Nanobody variants against an ABM domain-containing protein from Streptomyces

The target, a Streptomyces ABM domain-containing protein: MPTFINKLTVQGDINEFLAAKEAITAFMSSQPGHIGNQTLRSLSEPGVFVEVAHWDDPAAHQAAVSSAEFRSLVAPLAALAKPEPGLFEVVESGARLQEDGTYA

The starting nanobody, numbered sequentially along its chain: ELQLVESGGGLVQAGGSLTVSCAASGRTSSINVMAWSRQAPGKERELVAGITRDGRTFYADTVKGRFTISRDNAKNTLYLQMNSLKPEDTAMYYCAAIPGNRRGYTDWPPYWGQGTQVTVSG

Predicted structure:
Amino acid sequence: MPTFINKLTVQGDINEFLAAKEAITAFMSSQPGHIGNQTLRSLSEPGVFVEVAHWDDPAAHQAAVSSAEFRSLVAPLAALAKPEPGLFEVVESGARLQEDGTYA
Amino acid sequence: ELQLVESGGGLVQAGGSLTVSCAASGRTSSINVMAWSRQAPGKERELVAGITRDGRTFYADTVKGRFTISRDNAKNTLYLQMNSLKPEDTAMYYCAAIPGNRRGYTDWPPYWGQGTQVTVSG
């Protein structure tokens, strides 16, 4: 399962960054092959975030990021934060046993 | 089901001001982000400004300080106040609504209005 990971170091207004990021998340959620995402904030470095997104295949991710809509939405974000993106494949997965005995 | 109707475009002289509006109707409860985009002839559509449900805003660098986006959630209406207009701001202005992700990966595509023309003469 292809996984997109992007470390985002905010250099502008954090509130504006989060608003622009929310627009991108909303758009990506509607794209063919998008499975889900998490946007993580560093607990130790204010202004550092990591986007994690799961896709059906690399072509689905490429179609989404090549779209005119994505380019339009990402432009304000690119002015506010330094991205360090990468596309990954899963080589190992683990599961957390929940208190009720099921996996999450 | 979700409909977006823009209004308020027109001809204005450089340095002038104009406000465009977008009325949303139908299934408005699913809208996460509203935005204004614009397209000038021969150019790609570009995002101008966006606003989240809780009122946080973001802008293209080319309009920061001159344009203000706002929304009235009670009226389901989006506004773009455009000040210090330049000929380069001439474009068709489109209202956009971006639905949020729903549980189960069922989302609607972004919605667009028909556009309202803004022409800035120099």

All structures and binding outcomes described here are computed predictions, not measurements.

What does N101G, in the nanobody's CDR3, do in the opening round? It brings a predicted gain. Asn101 rests against the target's Ser29, whereas Gly101 makes a backbone hydrogen bond to it. Glycine's flexibility probably lets the main chain settle closer to the target helix. This variant becomes the parent sequence, on which the next change is made.

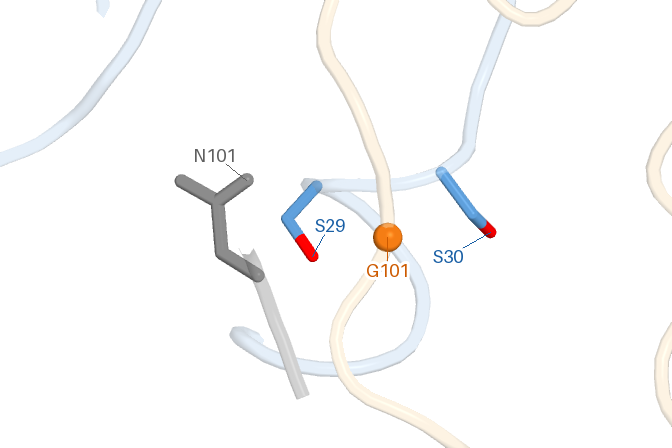
N101G beside the target's Ser29 and Ser30, with the old residue in gray, the new one in orange and the target in blue. In every panel, a dashed line is a polar contact in that particular model; some don't hold up in repeat predictions, and the text doesn't count them.

How does R56L, in CDR2, fare? Predicted affinity falls, and the change is dropped. Arg56 forms a salt bridge with the target's Glu22, while the leucine variant cannot be placed reliably on the target. Leucine has no charge to pair with a carboxylate, which likely accounts for the loss.

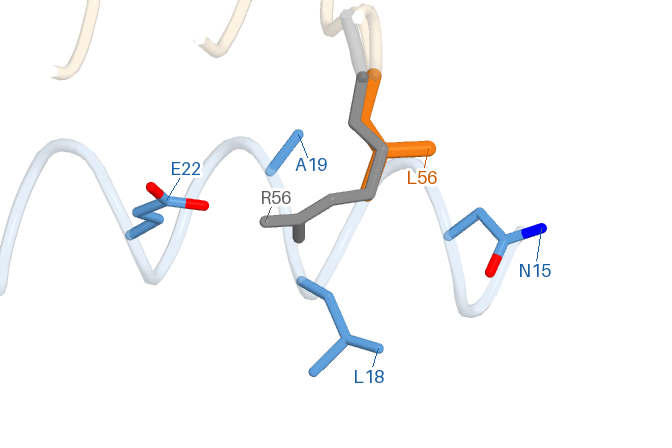
R56L with the target's Asn15, Leu18, Ala19 and Glu22.

What follows from V33F, in CDR1? The result is a large predicted loss, so Val33 stays. Valine fits against the target's Glu22 and Ala23, and with phenylalanine the binding arrangement becomes uncertain. The space beside this helix may be too tight for an aromatic ring.

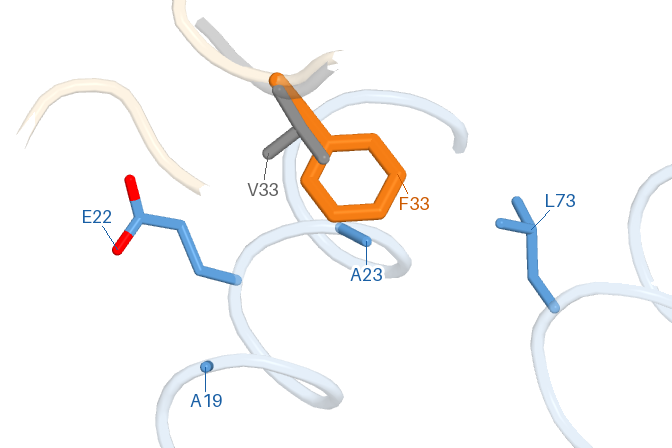
V33F laid onto the parent's pose, near the target's Ala19, Glu22, Ala23 and Leu73.

And N32Y, one position earlier in CDR1? Predicted affinity falls sharply, and the parent sequence stands. Asn32, which hydrogen-bonds to the target's Glu22 in the starting design, lies against the target's Ala26 in the current parent. Tyrosine leaves no dependable model of the complex, perhaps because its rigid ring is hard to accommodate there.

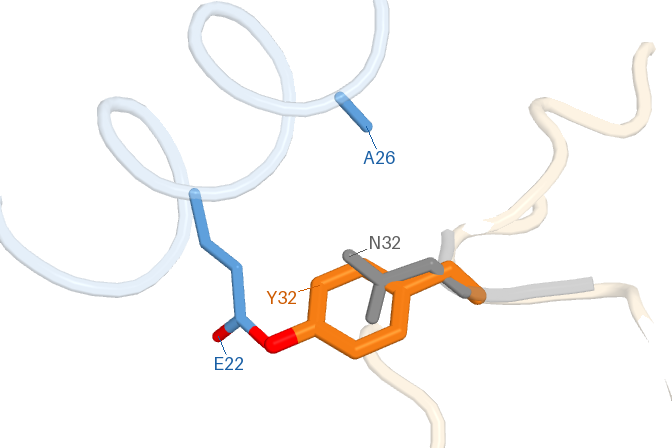
N32Y beside the target's Glu22 and Ala26.

What is the effect of F58G, in CDR2? It causes a large predicted loss and is discarded. Phe58 spreads across the target's Glu16, Ala19, Ala20, Ala23 and Pro76, a largely nonpolar patch where short alanines let a ring come close. Glycine presumably leaves that patch uncovered, and the variant has no well-defined placement.

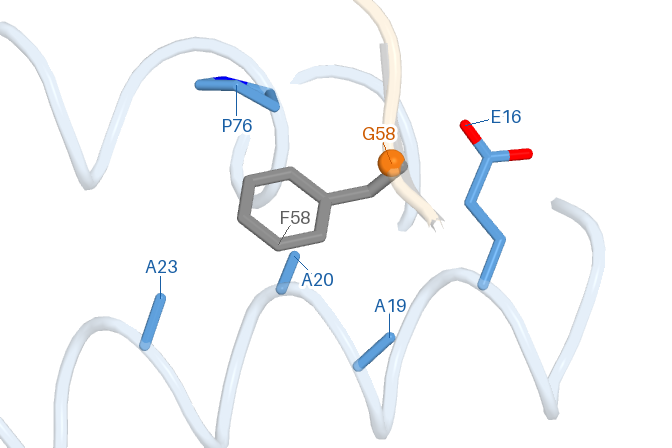
F58G laid onto the parent's pose, with the target's Glu16, Ala19, Ala20, Ala23 and Pro76.

How does G104A, in CDR3, compare with the parent sequence? Predicted affinity falls steeply, so glycine is kept. Gly104 has no consistent contact with the target, yet the alanine variant's binding mode is unresolved. Contacts do not explain this, though the loop may need a backbone conformation that favors glycine.

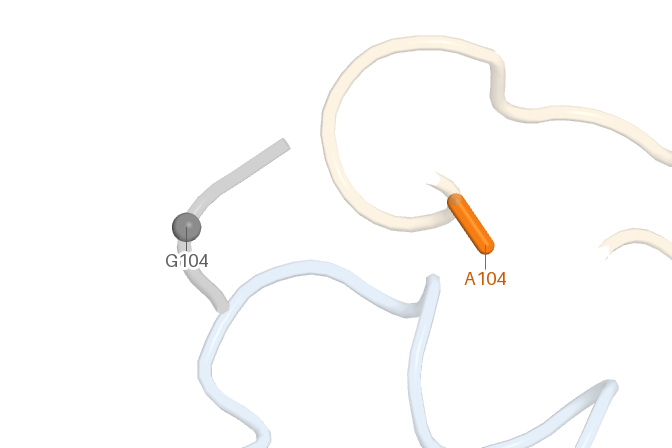
G104A laid onto the parent's pose, with no target residue close enough to draw.

What happens with R103W, its neighbor in the loop? This round ends in a large predicted loss, and Arg103 remains. The arginine leans on the target's Ile35, while the tryptophan variant finds no convincing fit. Although tryptophan often suits a nonpolar partner, its broad rings may not go where a slender, flexible chain can.

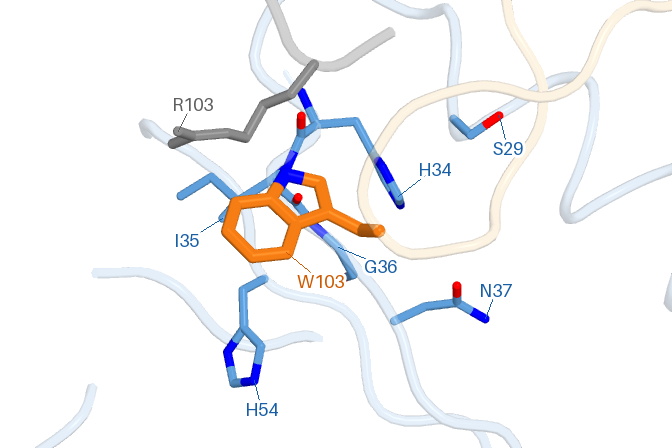
R103W laid onto the parent's pose, near target residues including His34, Ile35 and Asn37.

Where does T106E, also in CDR3, leave the design? Predicted affinity falls far below the parent's, and the change is set aside. Thr106 makes no lasting target contact, and the glutamate variant cannot be positioned with confidence. The contacts offer no explanation, and an effect of the new charge on the loop is only a possibility.

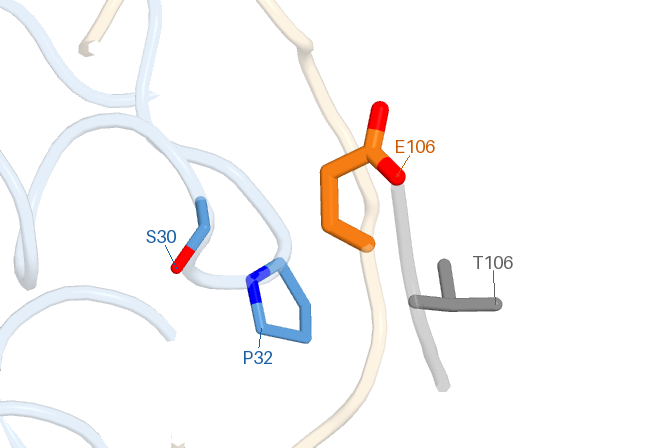
T106E laid onto the parent's pose, near the target's Ser30 and Pro32.

What does R56Y do in CDR2? It gives a large predicted loss, leaving Arg56 in place. Tyrosine can donate a hydrogen bond, but it cannot reproduce arginine's salt bridge to the target's Glu22, and the variant's orientation is uncertain. As with leucine, the missing positive charge is a plausible cause.

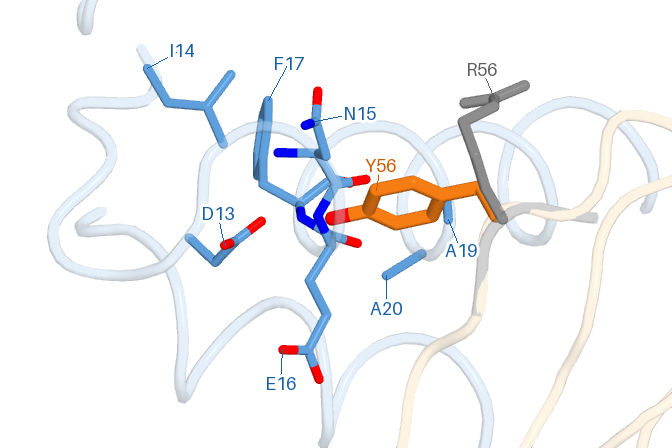
R56Y laid onto the parent's pose, near target residues including Asn15, Glu16 and Ala19.

How does the design respond to F58Y? Predicted affinity falls heavily, so the nanobody keeps Phe58. Tyrosine adds only a hydroxyl to the ring that covers the target's alanine patch and Pro76, yet no reliable complex emerges. Burying a polar group there without a hydrogen-bond partner may be costly, or there may simply be no room.

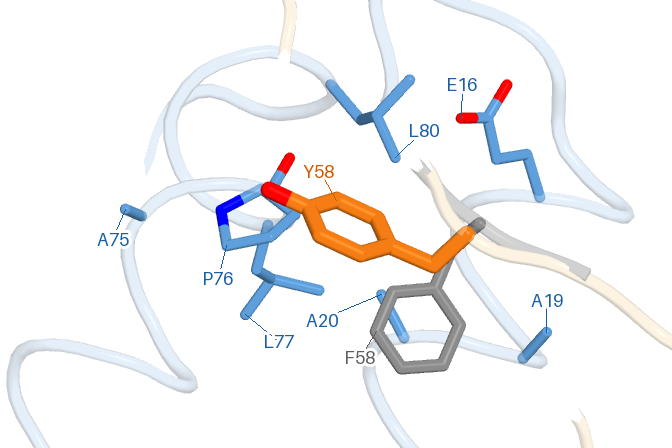
F58Y laid onto the parent's pose, near target residues including Ala19, Ala20, Pro76 and Leu80.

What comes of N32R, in CDR1? Predicted affinity rises sharply. Arg32 keeps the contact that asparagine has with the target's Ala26 and adds a salt bridge to the target's Glu22, which already pairs with the nanobody's Arg56. Its long chain seems able to lie along the helix while delivering a positive charge to the carboxylate. N32R joins N101G in the parent sequence.

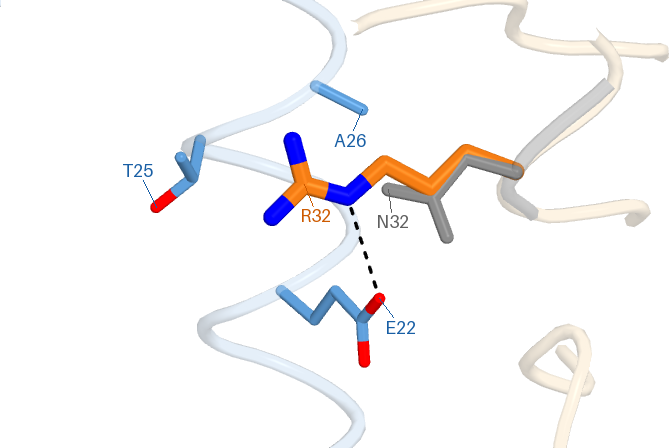
N32R with the target's Glu22, Thr25 and Ala26.

What about R102P, in CDR3? Predicted affinity is essentially unchanged, and the change is not adopted. Arginine and proline both just graze the target's Ser29, suggesting that this side chain contributes little. The nanobody's Ile98 loses its contact with the target's Leu73, at no evident cost.

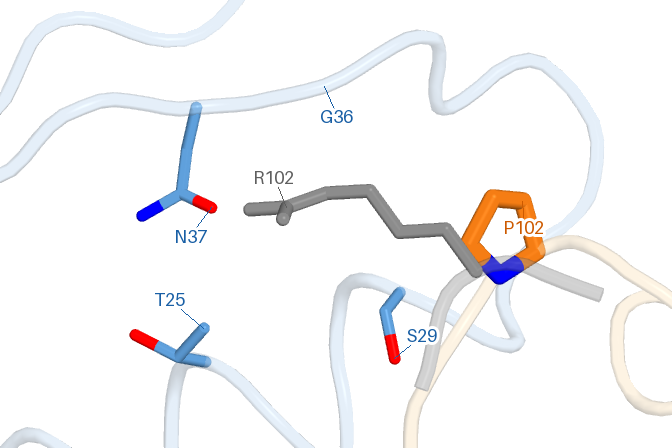
R102P near the target's Thr25, Ser29, Gly36 and Asn37.

How does R32G turn out in CDR1? A large predicted loss follows, and Arg32 is retained. Glycine gives up both the salt bridge to the target's Glu22 and the packing against its Ala26. In CDR3, Ile98 also parts from the target's Phe27 and Leu73, and Gly101 loses its hydrogen bond to the target's Ser29. Arg32 may therefore help seat the neighboring loop.

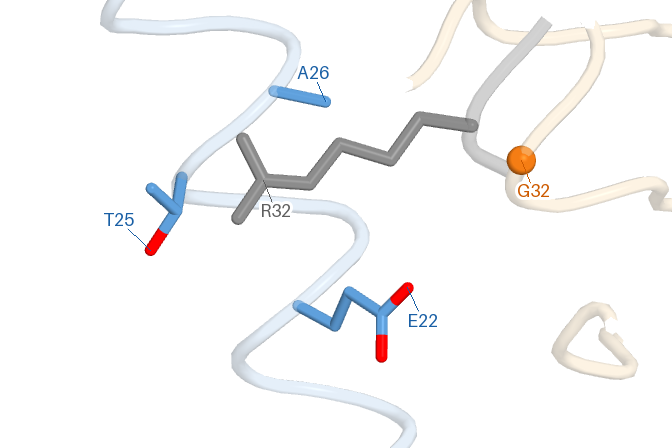
R32G with the target's Glu22, Thr25 and Ala26.

What does R56F bring to CDR2? Predicted affinity falls a long way, and the change is rejected. In this parent, Arg56 touches the target's Ala19 as well as pairing with its Glu22, whereas the phenylalanine variant has no trustworthy placement. Leucine, tyrosine and phenylalanine all lose ground, suggesting that the charge matters even with Arg32 present in CDR1.

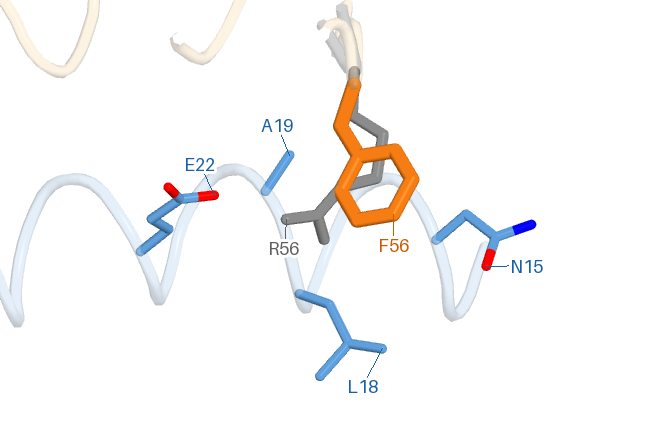
R56F with the target's Asn15, Leu18, Ala19 and Glu22.

How does P110I, in CDR3, fare? It yields a predicted gain. Pro110 sits against the target's Phe27, and isoleucine holds that contact while also reaching the target's Glu69. Elsewhere in the nanobody, Pro109 now meets the same Phe27, while Arg56 loses touch with the target's Ala19. Fuller nonpolar packing around the aromatic ring is the likely benefit. P110I is carried into the parent sequence.

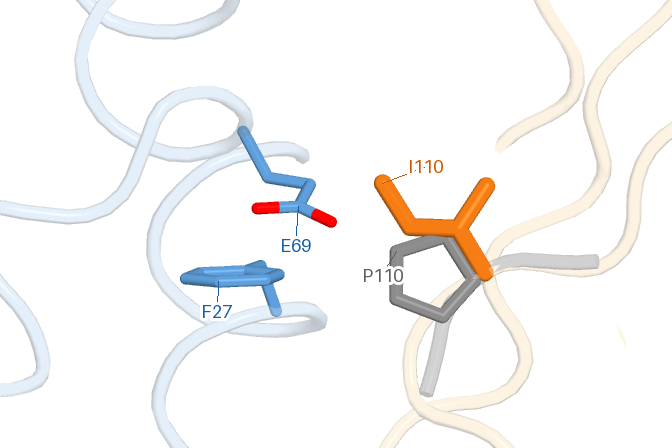
P110I beside the target's Phe27 and Glu69.

And I110V, at the same position? Predicted affinity holds about level, so the parent sequence keeps Ile110. Valine, one carbon smaller, still meets the target's Phe27 but no longer reaches its Glu69. This suggests that the Glu69 contact matters little and that either branched nonpolar side chain serves.

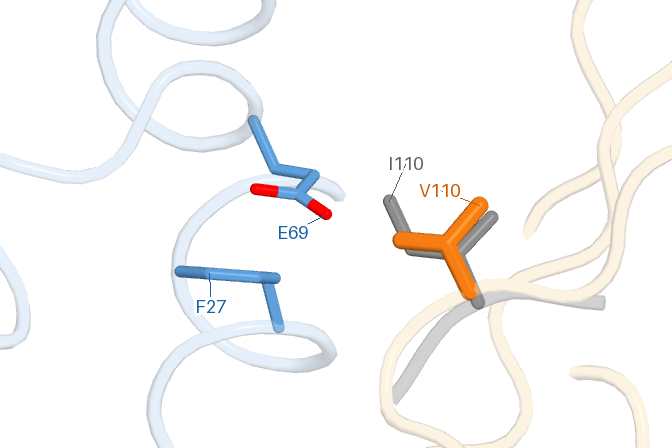
I110V beside the target's Phe27 and Glu69.

What is the result of V33N, in CDR1? It is a large predicted loss, and valine stays. Asparagine is similar in size but puts a polar amide where Val33 nestles against the target's Glu22 and Ala23, and the modelled complex becomes unreliable. Taken with V33F, this points to a site that wants something both small and nonpolar.

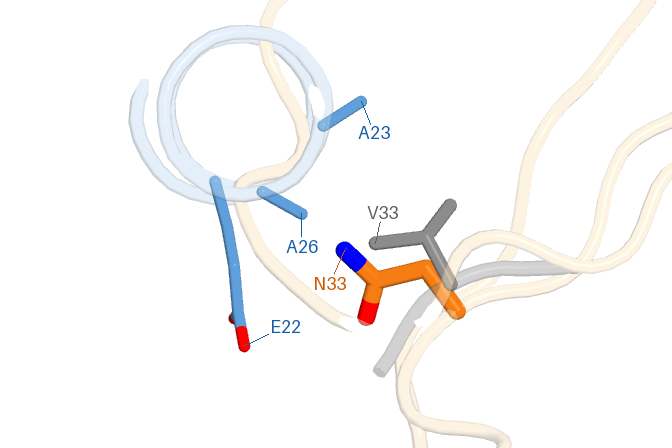
V33N laid onto the parent's pose, near the target's Glu22, Ala23 and Ala26.

What happens with T52W, in CDR2? Predicted affinity falls greatly, and the change is left behind. Thr52 lies against the target's Ala19 and Glu22, while the tryptophan variant has no clear binding orientation. So bulky a side chain probably holds the nanobody away from the helix.

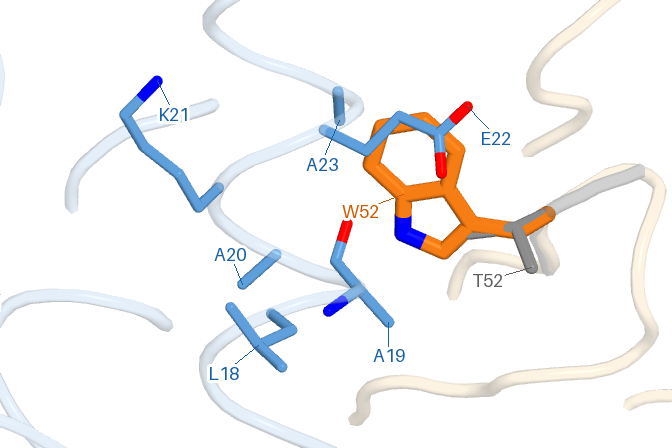
T52W laid onto the parent's pose, with the target's Leu18 through Ala23.

How does W108K, in CDR3, compare? There is no appreciable predicted gain or loss, and the parent sequence stands. Neither tryptophan nor lysine engages the target consistently, which may be why such different side chains are tolerated. Leu47, in the nanobody's framework, loses its contact with the target's Leu73 without apparent penalty.

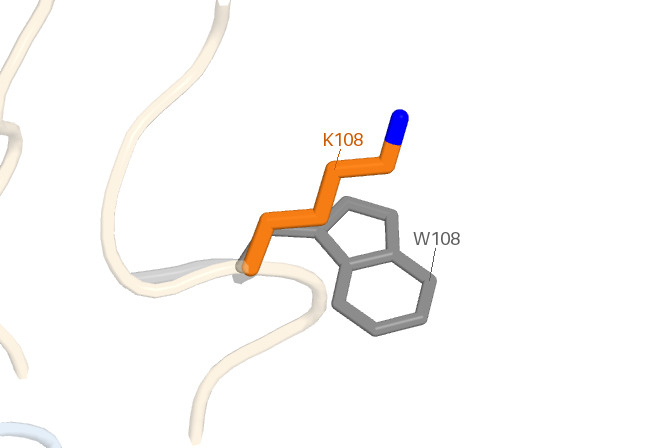
W108K, with no target residue close enough to draw.

The best design overall carries N32R/N101G/P110I, with a confidently modelled interface and a large predicted gain over the start. Its sequence is: ELQLVESGGGLVQAGGSLTVSCAASGRTSSIRVMAWSRQAPGKERELVAGITRDGRTFYADTVKGRFTISRDNAKNTLYLQMNSLKPEDTAMYYCAAIPGGRRGYTDWPIYWGQGTQVTVSG

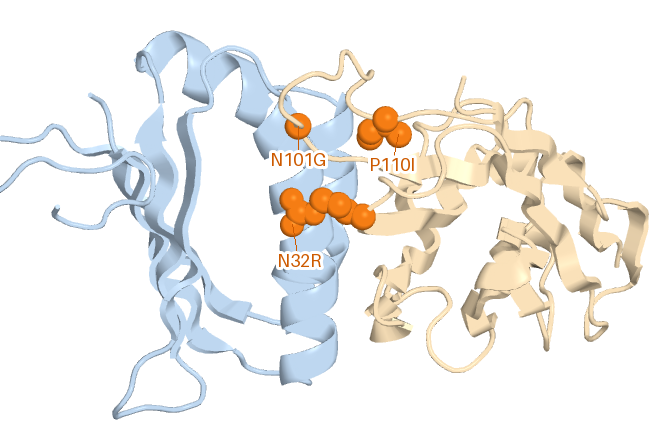
The whole final complex, with the target in pale blue, the nanobody in pale orange and the side chains that differ from the start as orange spheres.

Against this target, the predictions favor arginines at nanobody positions 32 and 56, both paired with the target's Glu22. They favor phenylalanine at 58 over the target's alanine patch and Pro76, with compact residues nearby: nonpolar valine at 33 and threonine at 52. In CDR3, they favor glycine at 101 for a backbone hydrogen bond to the target's Ser29, and isoleucine or valine at 110 against the target's Phe27, which the nanobody's Ile98 and Pro109 also touch. The final model includes framework salt bridges from Glu44 to the target's Arg71 and from Lys64 to the target's Glu16, although no round tests them.

The predictions disfavor uncharged replacements for the two arginines, large rings at nanobody positions 32, 33, 52 or 103, a polar amide at 33, and removing or hydroxylating the ring at 58. Positions 102 and 108 tolerate the changes tried, but G104A and T106E warn that a loop residue can matter greatly to predicted affinity without steadily touching the target.